Researcher: Which surface does this minibinder cover on its target, a bacterial Nuclease-associated modular DNA-binding 1 domain-containing protein?

Target: MQMQLPIFPNTTRLINSSVGIFEKDDLVYYLHNGSPIHCHDKNDLNSYRYITADLVVSGLCRPSEIAKTFGVSNRNIQRYAKALREKGASWFFSREENRGRAHKITDDVLKDAQQMIDDFYSVRDVARLLSVTEGALRYHIKKGNIKKKWKL

Starting binder: MDALEELLDLVRAVLPDKSRSAVRRGKIKIVQYSMLNRVSTRELLRRARRALREEGEEALRRVFEALKRAVPDSPAATYEEVDRRRRRR

The two are predicted to dock like this:
């Protein structure tokens, strides 16, 4: 399978003896010895890929432990870890920044985008969190379908 | 986990906007603050409780706003800051 969506358990599961994970209210928490060390929106797969790479690079988890826990391929986790070592965090977000997998913007997404802008999220971050392009959001701001009250 | 939820309950009481997205963003930012600065969420809760007890809701609001300002606006920016810190050592 070329792309595998991870499974985030809704009760605490151990990736290994020291690192655990659970999902609550659409947020995924990663725990080290019971203390949260990472958190991302369930739908923010770029953060998921970065965080799993970071767990491997930092030595907290082996790729096989993560792959088993999330039901994803070990090779993908190894690839993410290699990318982090060689290219850094920016590699994990460049695809959304450059393109071009535009998701259509529905009225519900526009409402969510408006609320997030009102909560001081940048347009770039709204695009990433809602899985739409930055250009699509800026188009709707220009057309007046989203009001930007906050400057810079 | 309990400390993060208790911290956010305290912050939620003083927020003018109690929307779901504001709470979710706050949770992410607090964990990112803890990661960047190596301060446990339990310690952050202790600091928040002390501010509320000794100085009231205005002080708690200021603590939360300071935490938010200390973290980049997005997860991507936070992770890029981690990379910069590793390279500069």
């Amino acid at each position: 399978m070329q792309m595998q969506l991870p499974i985030f358990p809704n009760t605490t599961r151990l990736i290994n003896s020291s690192v655990g994970i659970f999902e609550k209210d659409d947020l995924v928490y990663y725990l080290h010895n019971g203390s949260p060390i990472h958190c991302h929106d369930k739908n923010d797969l770029n953060s998921y890929r970065y965080i799993t790479a970071d767990l491997v690079v930092s030595g907290l988890c082996r790729p096989s432990e993560i792959a088993k826990t999330f039901g994803v391929s070990n090779r993908n986790i190894q690839r993410y870890a290699k990318a982090l070592r060689e290219k850094g965090a920016s590699w994990f977000f460049s695809r959304e920044e450059n393109r071009g997998r535009a998701h259509k913007i529905t009225d519900d997404v526009l409402k969510d985008a408006q609320q997030m802008i009102d909560d001081f999220y940048s347009v770039r971050d709204v695009a990433r969190l809602l899985s739409v392009t930055e250009g699509a959001l800026r188009y709707h701001i220009k057309k007046g379908n989203i009001k930007k009250k906050w400057k810079l | 986990m309990d400390a993060l939820e208790e911290l956010l309950d305290l912050v939620r009481a003083v927020l003018p906007d109690k929307s779901r997205s504001a709470v979710r963003r706050g949770k992410i930012k607090i964990v990112q603050y803890s990661m960047l600065n190596r301060v446990s969420t339990r310690e952050l809760l202790r600091r928040a409780r002390r501010a509320l007890r000794e100085e009231g809701e205005e002080a708690l609001r200021r603590v939360f706003e300071a935490l938010k300002r200390a973290v980049p606006d997005s997860p991507a920016a936070t992770y890029e800051e981690v990379d910069r810190r590793r390279r500069r050592r």

Modeller: The binder's first residues and helices 2 and 3 cover the target's strands, around L27, Y29 and P36 to C39. Binder helix 5 lies against a mostly helical patch around target Y50 and F93. All structures and outcomes here are computed, not measured.

Researcher: With that design as the baseline, what about M to F at position 1, plus K to R at 68?

Modeller: This candidate ranks lower. The new ring keeps the methionine's contact with target F22 but trades L31 for K24 and Y29. Position 68 has no steady contact either way, and the two effects can't be separated.

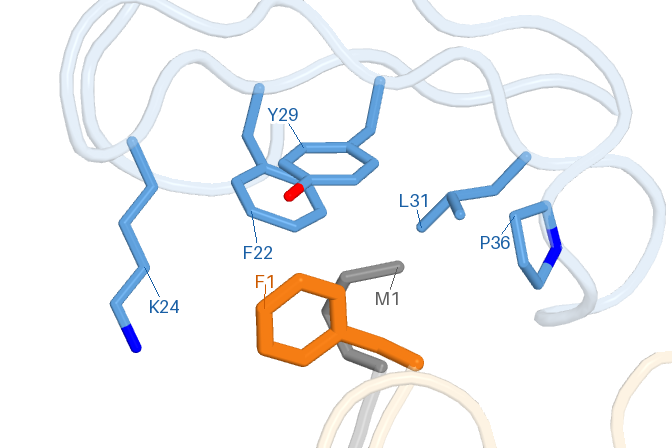
M to F at position 1 near target F22, Y29 and L31, with the old side chain gray, the new one orange and target residues blue. Each close-up shows one of several predicted models, with close polar atoms joined by dashes; only those that persist from model to model count as bonds in the text.

Researcher: And T to I at position 41, in helix 3?

Modeller: It is predicted to be tolerated, without gain, so the baseline stays. Isoleucine rests on target P36 as threonine does, perhaps because both branch close to the backbone.

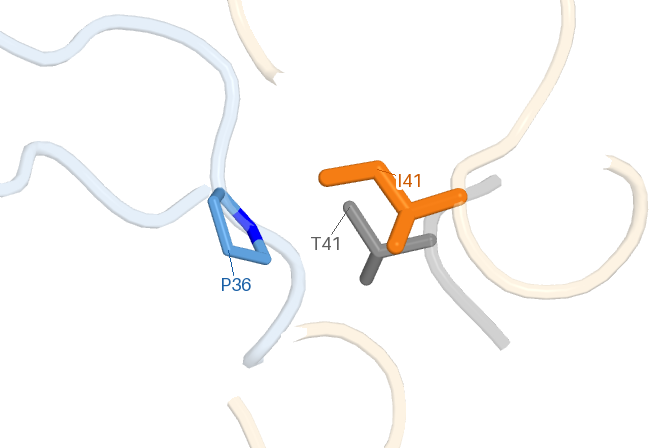
T to I at position 41, beside target P36.

Researcher: What of L to P at position 4, with S to R at 21?

Modeller: The pair ranks higher and becomes the baseline. Leucine sits against target Y29, whereas proline only grazes it, and the binder shifts. Position 21 makes no steady contact before or after. Proline may stiffen the opening loop, but the contacts don't explain the gain.

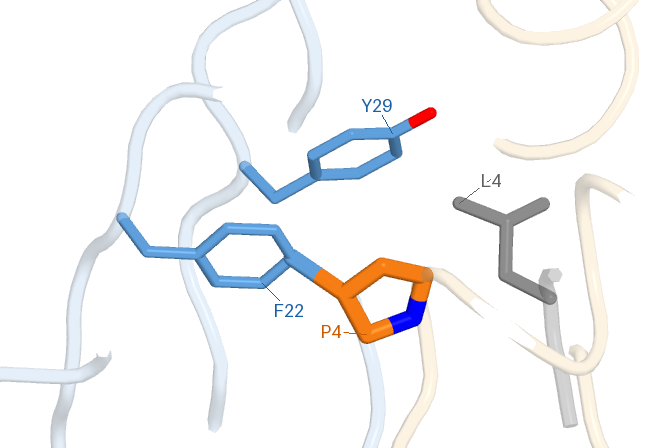
L to P at position 4 near target F22 and Y29, with the old binder overlaid on the new pose.

Researcher: Suppose V goes to F at position 31, and D to F at 83?

Modeller: That is predicted to be severely damaging, leaving no reliable placement for the binder. The baseline's valine nestles against target P36 to C39, and its aspartate hydrogen-bonds to the backbone of target A89. Crowding at the first site or losing the bond at the second could be responsible.

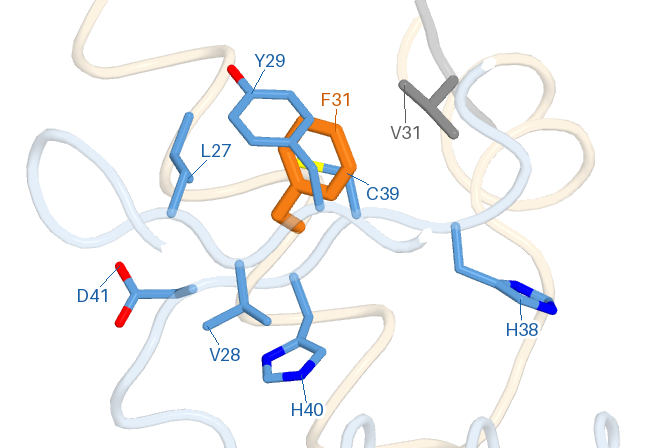
V to F at position 31, overlaid on the earlier pose near target L27, H38 and C39.

Researcher: How about V to T at position 31, with M to T at 35?

Modeller: This ranks far lower, and how it would dock is uncertain. Threonine brings a hydroxyl into valine's nonpolar contact, and has less reach than the methionine lying on target H38. Either could matter.

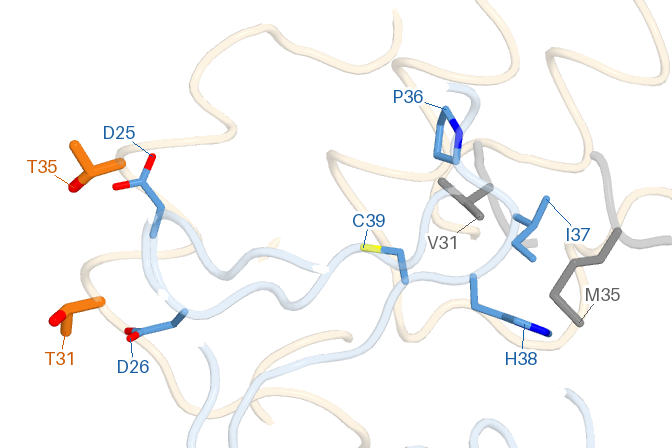
V to T at position 31 and M to T at 35, overlaid on the earlier pose near target P36 to C39.

Researcher: And I to E at position 28, with R to Y at 86?

Modeller: The ranking is about level, so neither is kept. Position 28 moves from target L27 and D41 to C39, with its negative charge near D44. Position 86 loses its salt bridge to target D54. New contacts from binder M1 and T41 may compensate.

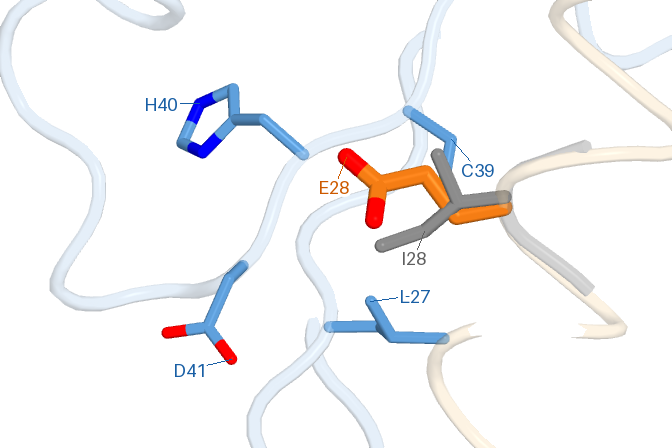
I to E at position 28, near target L27, C39 and D41.

Researcher: What happens with R to Y at position 24 and K to E at 27?

Modeller: The candidate ranks much lower. Tyrosine still touches target L27 but cannot replace arginine's salt bridge to D41. The glutamate gains a hydrogen bond to target Y29, yet together the changes remove positive charge beside an acidic area, a plausible cost.

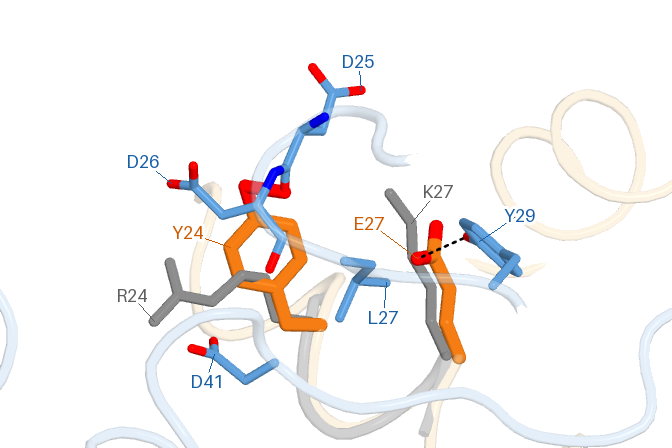
R to Y at position 24 and K to E at 27 near target L27, Y29 and D41, with the old binder overlaid on the new pose.

Researcher: And K to F at position 27, alone?

Modeller: It is predicted to be advantageous and joins the baseline. Lysine contacts only target L27, while phenylalanine also reaches Y29, P36 and C39. A broad nonpolar ring probably covers this hydrophobic patch better.

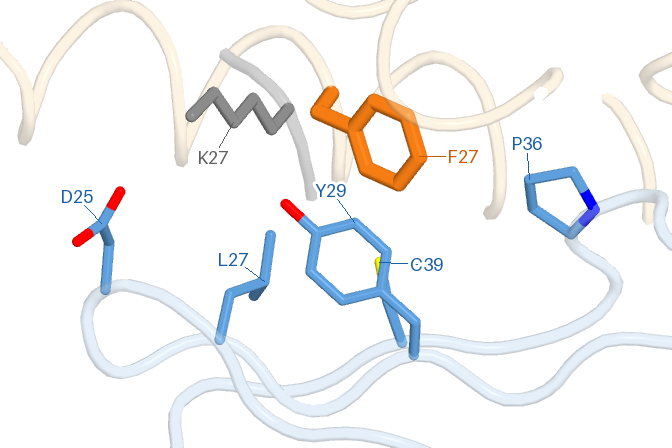
K to F at position 27, by target L27, Y29, P36 and C39.

Researcher: What about L to Q at position 8, in helix 1, with I to L at 28?

Modeller: Together they are predicted to be damaging. Position 8 exchanges nonpolar contact with target Y29 for a hydrogen bond, possibly a poor trade. Position 28 keeps target L27 and C39 and adds H40.

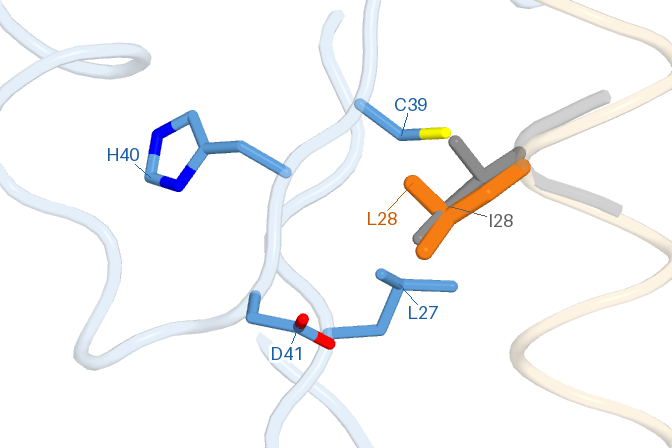
I to L at position 28, near target L27, C39 and H40.

Researcher: And A to Y at position 76, in helix 5?

Modeller: Tolerated is the prediction, and the baseline stands. Tyrosine keeps alanine's contact with target F93, reaches N46 and hydrogen-bonds to D44. The extra contacts bring no clear predicted benefit.

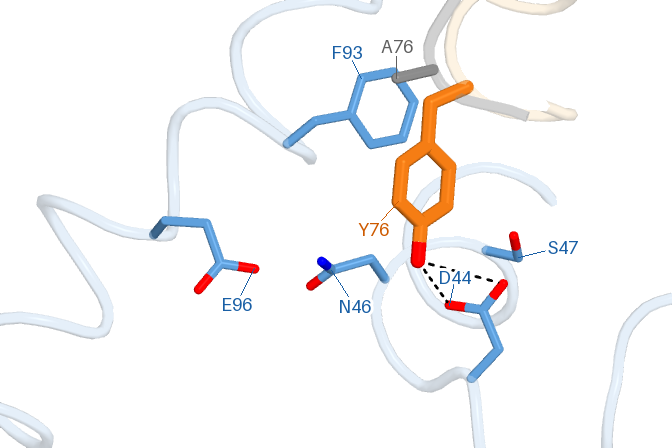
A to Y at position 76, near target D44, N46 and F93.

Researcher: How does T to W at position 41 fare?

Modeller: It ranks far lower. Tryptophan still touches target P36 but loses the hydrogen bond threonine now makes to that backbone, and binder P4 and F27 shed contacts. Since isoleucine also lacks a hydroxyl and is tolerated in the starting design, bulk seems the likelier problem.

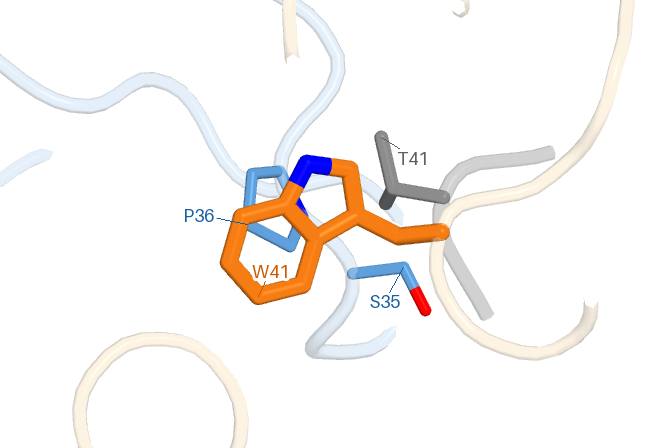
T to W at position 41, beside target S35 and P36.

Researcher: What of M to W at position 35, with P to M at 75?

Modeller: The pair is predicted to be very damaging. Position 35 adds target I37 to its H38 contact, and position 75 still only skims the target. Binder P4 loses target L31, but the contacts hardly explain so large a drop.

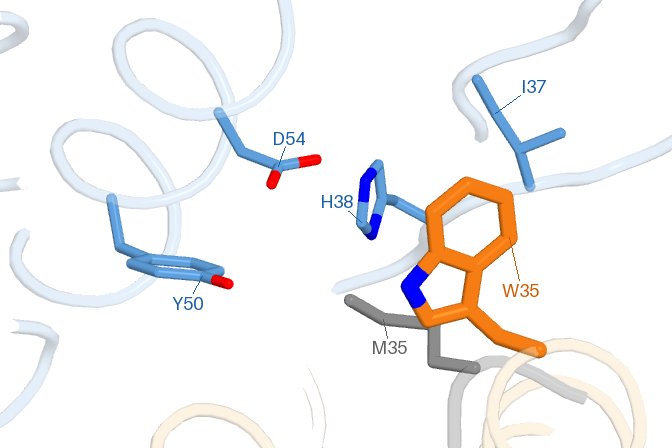
M to W at position 35, near target I37 and H38.

Researcher: And E to Y at position 5, with A to G at 76?

Modeller: They rank about even with the baseline, which remains. Position 5 gives up its salt bridge to target K24, and position 76 now scarcely meets target F93. Neither contact appears essential.

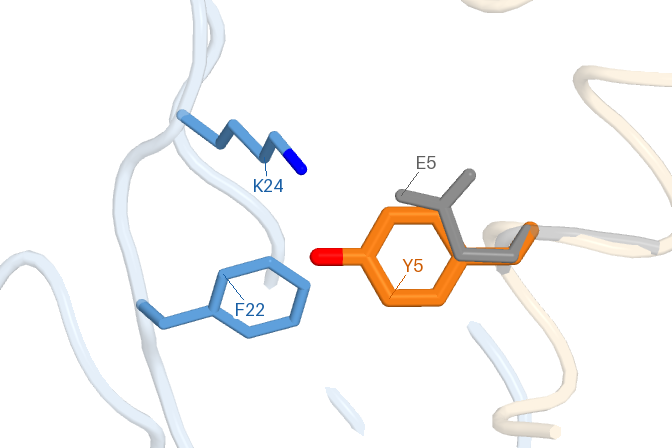
E to Y at position 5, near target F22 and K24.

Researcher: Suppose Y goes to R at position 79, and V to I at 82?

Modeller: This ranks much lower, with no dependable bound arrangement. The baseline's tyrosine lies against target S47, Y50 and F93, while its valine just brushes Y50. Replacing a ring with a charge between aromatics is the likelier cause, though that change isn't isolated.

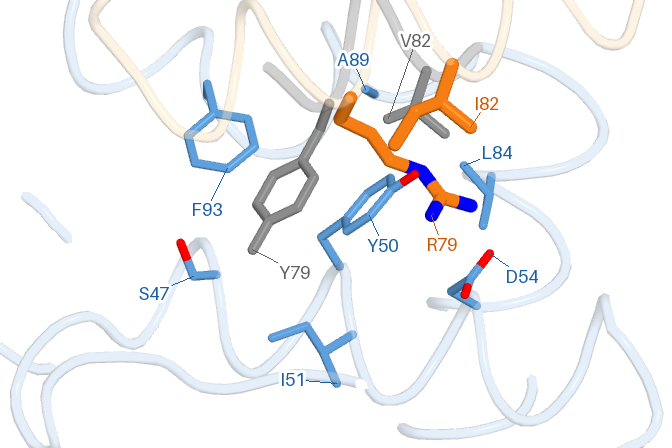
Y to R at position 79 and V to I at 82, overlaid on the earlier pose near target S47, Y50 and F93.

Researcher: What about L to F at position 8, with I to L at 28?

Modeller: The candidate ranks lower. Position 8 stays on target Y29, position 28 trades target L27 for H40, and binder F27 also loses target L27. Both candidates with leucine at 28 fall, suggesting isoleucine fits better, but both also alter position 8.

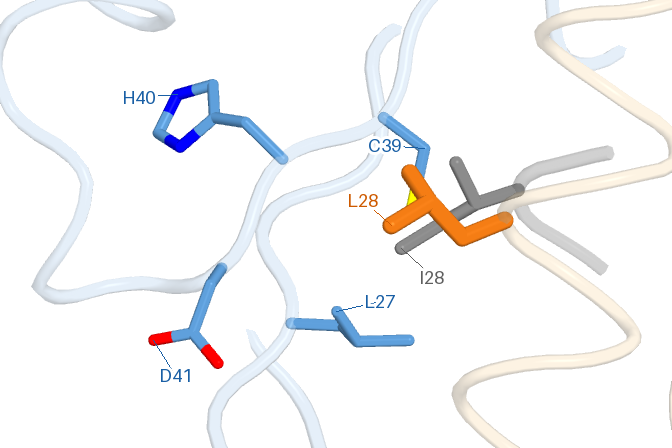
I to L at position 28, beside target L27, C39 and H40.

Researcher: And L to Y at position 15, with R to K at 20?

Modeller: These are predicted to be advantageous and enter the baseline. Position 15, in a loop, has no steady target contact, and position 20 loses a faint one with target D25. Binder I28 gains target H40 and binder M35 gains target Y50, so the benefit may be indirect.

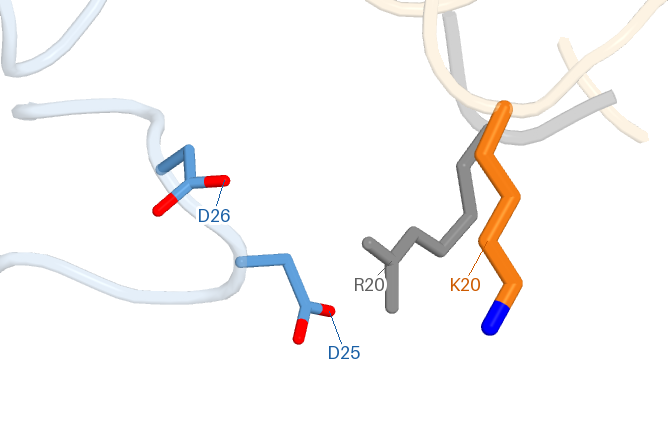
R to K at position 20, near target D25 and D26.

Researcher: How about T to S at position 41?

Modeller: It is predicted to be strongly damaging. Serine keeps the hydrogen bond to target P36, but binder R24 and R42 lose theirs to the backbone of target D25 and N33. Threonine's branched shape, which isoleucine shares, may help seat the binder.

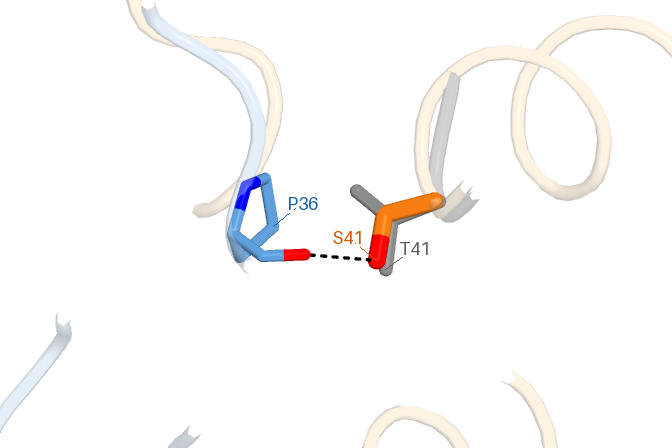
T to S at position 41 beside target P36, with the old binder overlaid on the new pose.

Researcher: And E to K at position 5, with T to S at 41?

Modeller: That ranks far lower. Lysine cannot form glutamate's salt bridge with target K24, and serine touches target P36 without the hydrogen bond. Serine alone causes a large drop, so lysine's share is unclear.

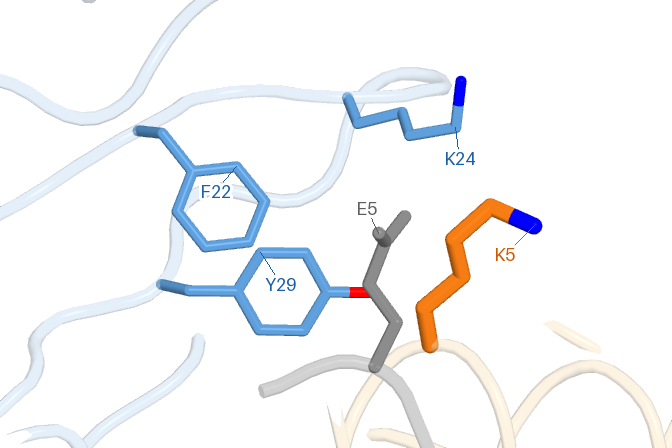
E to K at position 5, near target F22, K24 and Y29.

Researcher: Which design is best overall?

Modeller: The baseline carrying P4, Y15, K20, R21 and F27. It ranks far higher than the start, with a confidently predicted interface.

Final binder: MDAPEELLDLVRAVYPDKSKRAVRRGFIKIVQYSMLNRVSTRELLRRARRALREEGEEALRRVFEALKRAVPDSPAATYEEVDRRRRRR

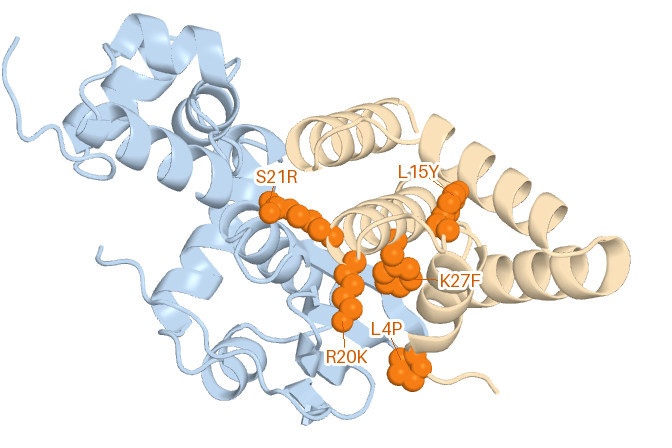
The final complex, with the target pale blue, the binder pale orange and side chains that differ from the start as orange spheres.

Researcher: What does this target want from a binder?

Modeller: The predictions favor nonpolar cover on its strands, most clearly an aromatic ring at binder position 27 over target L27, Y29 and C39. Position 41 needs a small branched side chain beside target P36, so avoid serine and tryptophan there.

On evidence from paired changes, they also favor keeping binder I28, V31 and M35 along the strands, R24 paired with target D41, Y79 against target Y50 and F93, and D83 bonded to target A89. Position 76 is permissive, and the salt bridges from positions 5 and 86 look dispensable. Avoid combinations that put bulk or polarity at 31, remove the positive charge at 24, or replace the ring at 79 with a charge.